# Mutational analysis of a nanobody against a ribonuclease P protein

An arginine projecting from a helix was the most distinctive residue of the site, offering both hydrogen-bond donors and a long aliphatic stem for packing. It belonged to the target, the ribonuclease P protein component from Chloroflexota. All structures and binding effects described here were computed, and experiments would be needed to confirm them.

Target sequence: MGLPRPLRLTNTHDFARIRAQGRTERGRLLLVNVAPNGLQANRYGIVTSKRLGGAVVRNRVRRLLREAIRAEDAALQRGWDVVIVAHPAAAGLPLVDLHGAYRTLIEQAGLLHDEDDSRGL

Starting nanobody (VHH) sequence: EVQLVESGGGLVQPGGSLTLSCAASGSISGFDVMAWYRQAPGKKRELVAGITSGGKTFYMDSVKGRFTISRDNAKNSVYLQMNSLRAEDTAVYYCAAFLEDDPYGLTYWGQGTLVTVSS

Predicted structure:
């Protein structure tokens, strides 16, 4: 009954700390900030600002990004804190667009496993 | 549109105290969090302390019990009281202001104030 919950970054302290240590990959729909965490696990945070829209819009984007995070988690290297920020352009877009944008940024950040890189080099 | 100006840095002996101040030149009513960061020579910038508009504080472990952050919303200012200073506290200290629900969005940084802890 008391099994650990999935690791999340949910508070201002974590975001403030990661902003000092991390590097950022930017796209039109999303921004990703990544930092090493010294753990054997990844932690994920989602930021949806007021400029994205009202609560319904922000909650939908957050839900879709959680689905994208779950879909890619096994393909990522361990030991990373990952913060995803949704830009206003992400509002109203379907999962496939948000997932593709997320995948692109984690590739650019170098977080994929080497054997998962299929660019044919 | 908003400028942050740090003051109060200087040379101090180990075990000494120093108060850093950060004053905003304009309104910070759109910013929920004020924080201090520091960067020592050859090291990455690190979070030292932060305070929300509601008064909730947070600190890095190495400064808990020695440093106190406070915020004066009427003066648009934040302060860092640093006690029991150690050599490893030597750094340039930066003030930052940001939104709690968008910490990676619009952020303002000061130019920094040098703190040197040396005998």
């Amino acid at each position: 009954m008391g099994l650990p919950r999935p690791l999340r970054l949910t508070n201002t302290h974590d975001f403030a700390r990661i902003r000092a240590q991390g590097r950022t990959e930017r796209g039109r729909l999303l921004l990703v900030n990544v930092a090493p965490n010294g753990l054997q696990a990844n932690r994920y945070g989602i930021v949806t600002s007021k400029r994205l829209g009202g609560a319904v819009v922000r909650n939908r984007v957050r839900r879709l990004l959680r689905e994208a995070i779950r879909a890619e988690d096994a393909a990522l290297q361990r030991g990373w804190d990952v913060v995803i920020v949704a830009h206003p352009a992400a509002a109203g877009l379907p999962l496939v667009d948000l997932h593709g944008a997320y995948r692109t940024l984690i590739e650019q950040a170098g977080l994929l496993h080497d054997e998962d890189d299929s660019r044919g080099l | 549109e908003v400028q942050l100006v740090e003051s109060g840095g200087g040379l101090v002996q180990p075990g000494g105290s120093l108060t850093l101040s950060c004053a905003a030149s304009g309104s910070i009513s759109g910013f929920d969090v004020m924080a201090w960061y520091r960067q020592a020579p050859g090291k990455k910038r690190e979070l030292v302390a932060g305070i929300t508009s509601g008064g909730k504080t947070f600190y890095m472990d190495s400064v808990k019990g020695r440093f106190t952050i406070s915020r004066d919303n009427a003066k648009n200012s934040v302060y860092l009281q640093m006690n029991s200073l150690r050599a490893e506290d030597t750094a340039v200290y930066y003030c930052a202001a940001f939104l709690e629900d968008d910490p990676y969005g619009l952020t303002y940084w000061g130019q920094g104030t040098l703190v040197t802890v040396s005998s």

Residues were numbered sequentially along each chain rather than by an antibody scheme. In the starting model, that arginine, target R19, hydrogen-bonded to T107 and to the backbone of P103 and Y104 in the binder's CDR3. Binder Y37 and L47, from the framework, and F58, from CDR2, lay along the target helix between T12 and A20. Each mutant was made from the current lead and compared with it, beginning with this design.

(1) Y59T scored below the starting design. In the binder's CDR2, Y59 had only grazed target H13, yet the threonine mutant could not be placed reliably on the target. So marginal a contact did not explain the loss, although the ring may have supported the nanobody's own structure.

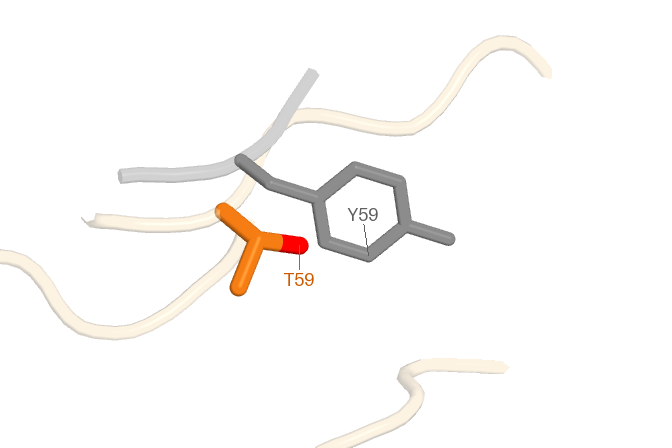
The Y59T site, with the old side chain in gray and the new in orange; target residues, blue in other close-ups, were too distant to be drawn. Here and below, any dashes link polar atoms that lie close in one sampled model; some don't hold up in repeat predictions, and the text doesn't count them.

(2) T52I, also in CDR2, was predicted to destabilize the complex. The threonine had made no consistent contact with the target, and isoleucine gave no dependable binding geometry. The mutation exchanged a hydroxyl for hydrocarbon bulk, but the contacts left the cause of the decline unclear.

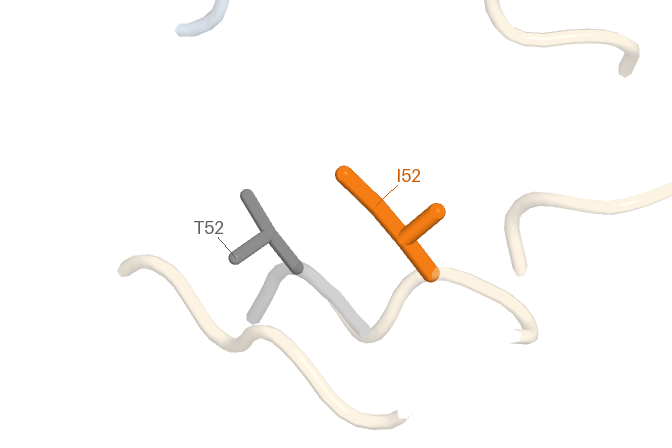
The T52I site, with no target residue near enough to be shown.

(3) F58V scored below the starting design, which remained the current lead. The binder's phenyl ring had rested against target T12, H13 and A16, whereas the placement of the valine mutant was uncertain. A short, branched side chain probably could not cover the same turn of helix.

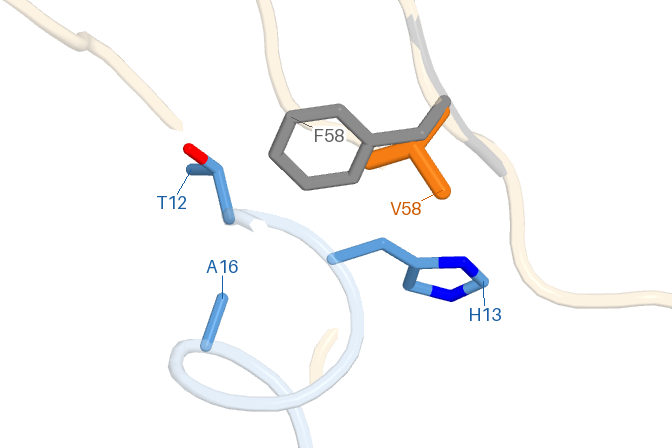
F58V laid onto the earlier design's pose, beside target T12, H13 and A16.

(4) E100L scored far above the starting design and became the current lead. The CDR3 glutamate had touched and hydrogen-bonded to target T12; leucine instead packed against target F15. In the binder's framework, K44 gained contact with target Q21, and R45 formed hydrogen bonds with target A20 and Q21. Binder V33 lost its contact with target T12, and binder D102 its salt bridge to target R51. Covering an aromatic ring with a nonpolar side chain, together with the added framework contacts, apparently outweighed these losses.

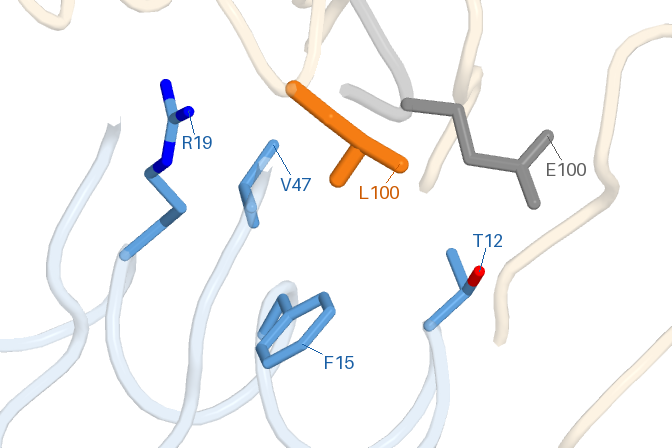
E100L with target T12, F15, R19 and V47, the old binder laid onto the new pose.

(5) F58Y was predicted to destabilize the E100L complex greatly. Phenylalanine had still lain against target T12, H13 and A16, and adding just a hydroxyl left no trustworthy model of the complex. That polar group may have lacked room or a hydrogen-bonding partner against the helix.

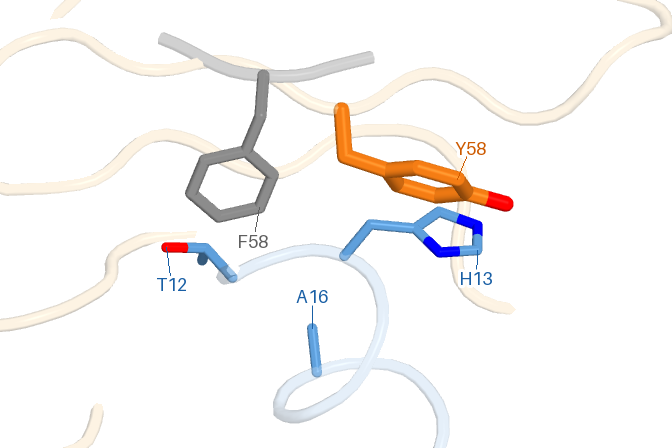
F58Y beside target T12, H13 and A16.

(6) With F58W, the design scored far below the current lead. Tryptophan kept contact with target H13 and A16 but left T12 for R17 and A20, and the nanobody shifted. Binder Y37 transferred its hydrogen bond from the backbone of target A16 to that of A20, and binder K44 parted from target Q21. Taken with the valine and tyrosine mutants, this suggested that position 58 was closely fitted to phenylalanine in size and polarity.

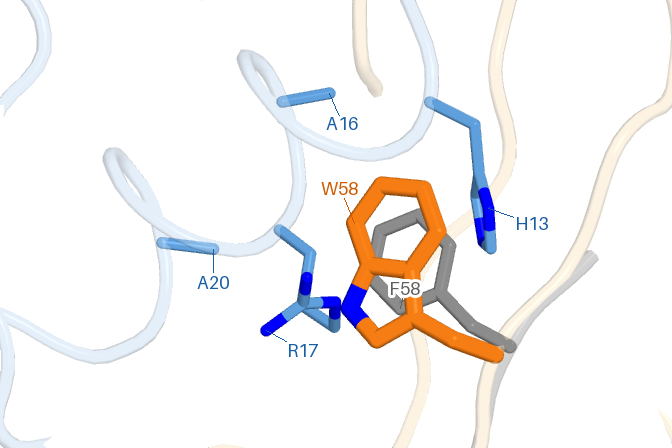
F58W with target H13, A16, R17 and A20, the old binder superimposed on the new pose.

(7) Y104R was predicted to stabilize the complex and was carried forward, making E100L/Y104R the current lead. In the E100L model, this CDR3 tyrosine had already exchanged its original partners for a hydrogen bond from its backbone to target R26. Arginine kept the same bond, so direct contacts did not account for the gain. A flexible, charged side chain may have suited a position where the aromatic ring no longer had a steady packing partner.

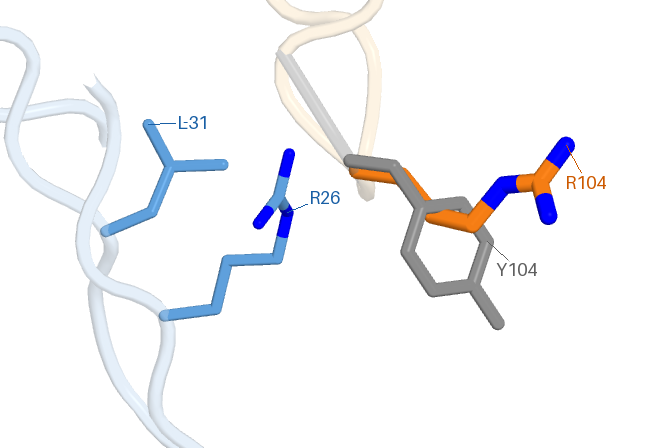
Y104R near target R26 and L31.

(8) R104G scored far below the new lead. The backbone hydrogen bond to target R26 survived, but binder D32 and D101 both lost their salt bridges to target K50. Glycine allows many more backbone conformations than other residues, and it may have loosened CDR3 enough to disturb contacts away from the mutation.

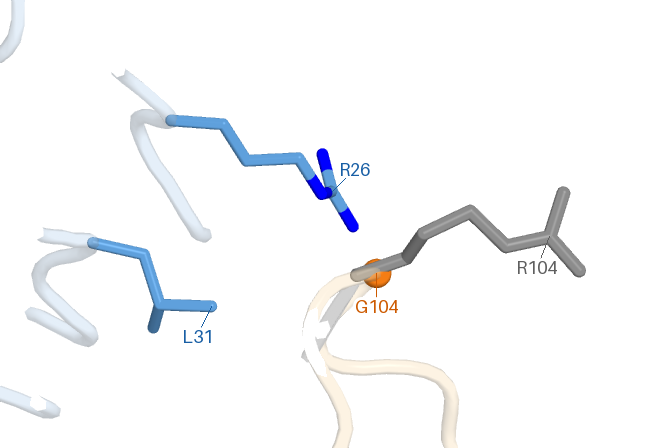
R104G near target R26 and L31.

(9) Y59N scored about level with the current lead and was not retained. Asparagine, like tyrosine, only brushed target H13. The ring was therefore dispensable in this background, and the earlier threonine result may have reflected either that particular side chain or the different starting interface.

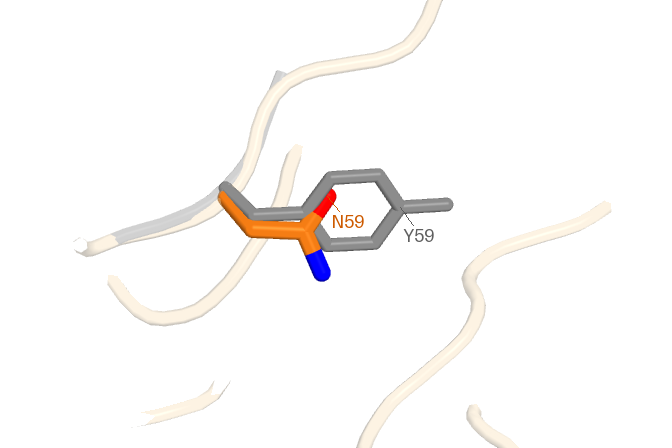
The Y59N site, with no target residue within drawing distance.

(10) A large destabilization was predicted for D101M. The CDR3 aspartate had packed against target S49 and engaged K50 through both a salt bridge and a hydrogen bond to its backbone. Methionine touched target V47 and S49 but replaced neither polar interaction. The nanobody moved, breaking the salt bridge from binder D32 to target K50 and redirecting the hydrogen bond of binder Y37 from target A16 to A20. The carboxylate thus appeared to help set the position of the whole binder.

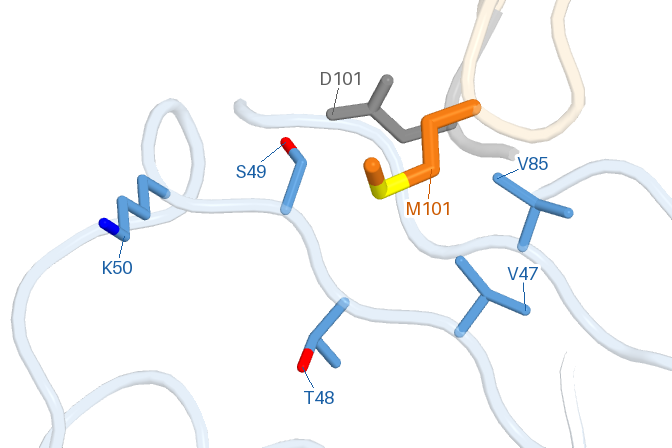
D101M among target V47, T48, S49, K50 and V85.

(11) D101L scored far below the current lead. Leucine also settled against target V47 and S49, with the same loss of K50 interactions and a similar displacement along the helix. That a branched and an unbranched nonpolar residue behaved alike pointed to the missing carboxylate as the likely cause.

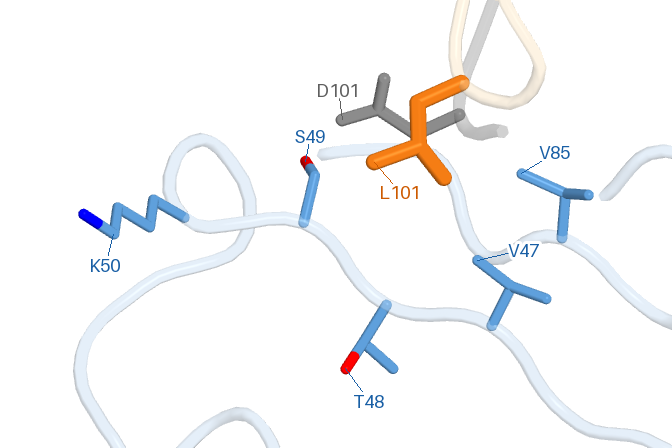
D101L among target V47, T48, S49, K50 and V85.

(12) R104E left the predicted stability essentially unchanged, and arginine was kept. Glutamate preserved the backbone hydrogen bond to target R26 and added a salt bridge to it, perhaps without benefit because exposed ion pairs compete with water. Since opposite charges performed alike while tyrosine and glycine did less well, the position seemed to favor a flexible, hydrophilic side chain of either sign.

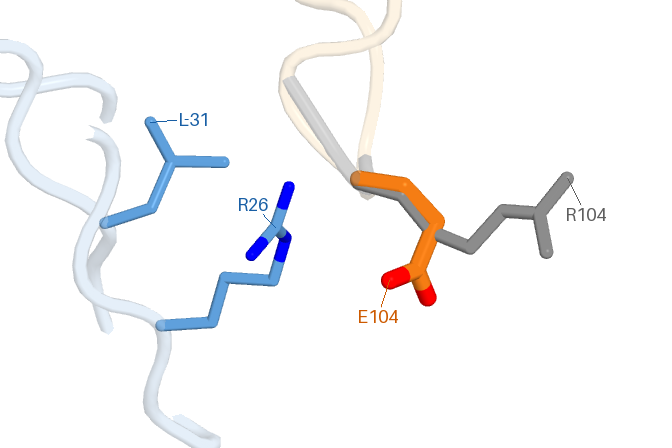
R104E near target R26 and L31.

(13) L99D was predicted to destabilize the complex severely. Both residues hydrogen-bonded to target R19 through their backbone, and the unchanged contacts offered no explanation. Leucine may have braced CDR3 from within, a role poorly suited to a short, charged side chain.

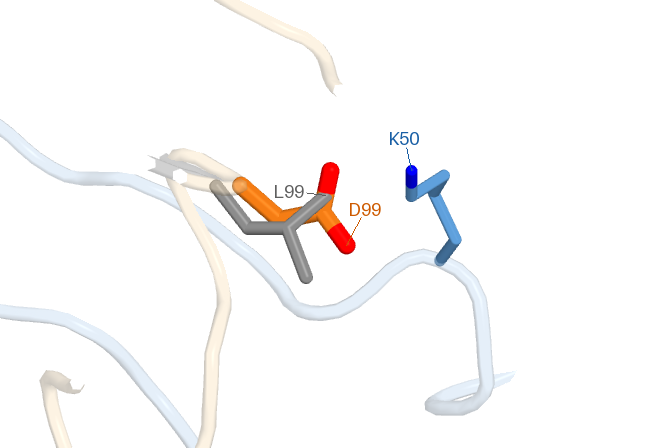
L99D shown with target K50.

(14) The T107I mutant scored below the current lead. In CDR3, the threonine's hydrogen bond to target R19 gave way to simple packing. Binder L100, D101 and W109 gained interactions with target R19, S49 and A20, respectively, while binder D32, Y37 and K44 lost theirs with target K50, R19 and Q21. The new contacts apparently did not compensate for these losses and for removing a hydroxyl suited to the arginine.

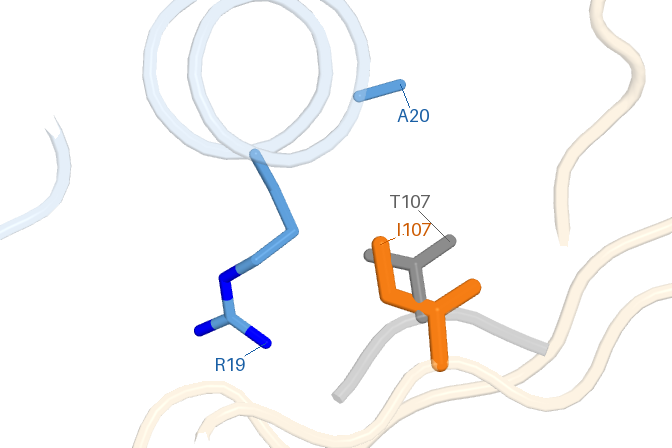
T107I beside target R19 and A20.

(15) D101F was predicted to destabilize the complex, though less sharply than methionine or leucine. The ring reached a nonpolar patch formed by target F15, V47 and V85, which may have repaid part of the cost. Nevertheless, the salt bridges to target K50 were again lost, and the nanobody slid so that binder Y37 bonded to target A20 in place of A16.

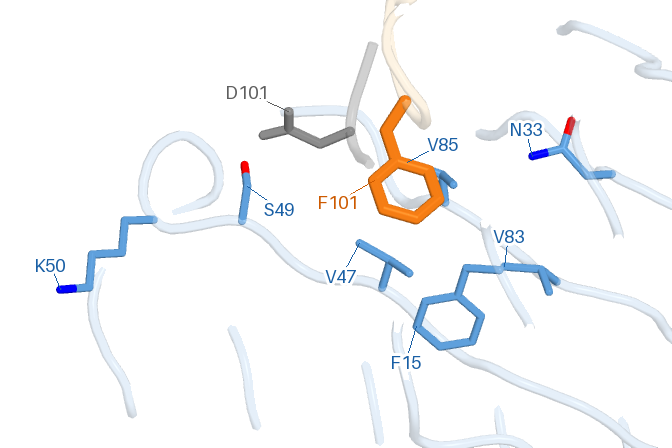
D101F among target F15, N33, V47, S49, K50, V83 and V85.

(16) F98W scored far below the current lead. Either ring at this CDR3 position lay against target A16 and R19, but with tryptophan, R19 lost its packing with binder Y37 and its hydrogen bond to the backbone of binder L99. Binder D32 also lost target K50, although binder D101 gained interactions with target S49 and R51. The larger indole probably crowded the arrangement around R19.

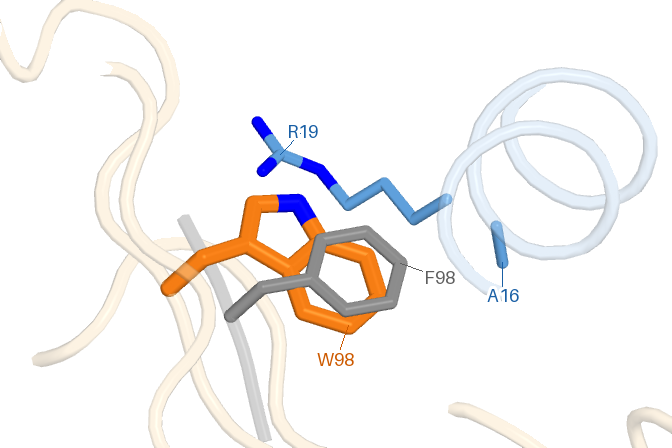
F98W beside target A16 and R19.

The best design overall was E100L/Y104R, which scored far above the starting nanobody and had a confidently predicted interface.

Final sequence: EVQLVESGGGLVQPGGSLTLSCAASGSISGFDVMAWYRQAPGKKRELVAGITSGGKTFYMDSVKGRFTISRDNAKNSVYLQMNSLRAEDTAVYYCAAFLLDDPRGLTYWGQGTLVTVSS

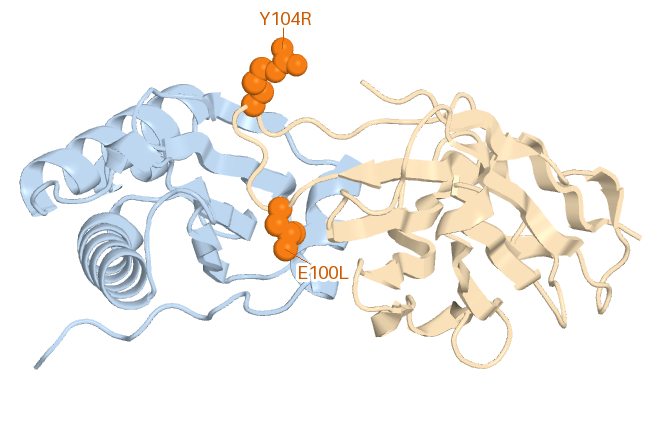
The final complex, with the target in pale blue, the binder in pale orange and the E100L/Y104R side chains as orange spheres.

Taken together, the predictions favored a binder that covered the target helix from T12 to Q21 with closely fitted, largely nonpolar side chains. These included leucine at binder position 100 against target F15, and phenylalanines at 58 and 98 around target A16. Framework Y37, K44, R45 and L47 completed this surface in the model, though they were never mutated. Around it, the predictions favored polar partners for the target's basic residues: aspartate at binder 101, alongside D32, for K50, and threonine at 107 for R19. Binder positions 99 and 104 bonded through their backbone in the final model, yet did best with leucine and with arginine or glutamate, respectively. The changes predicted to be worth avoiding were larger rings at 58 or 98, valine at 58, nonpolar replacements at 101 or 107, aspartate at 99, glycine at 104, isoleucine at 52 and threonine at 59.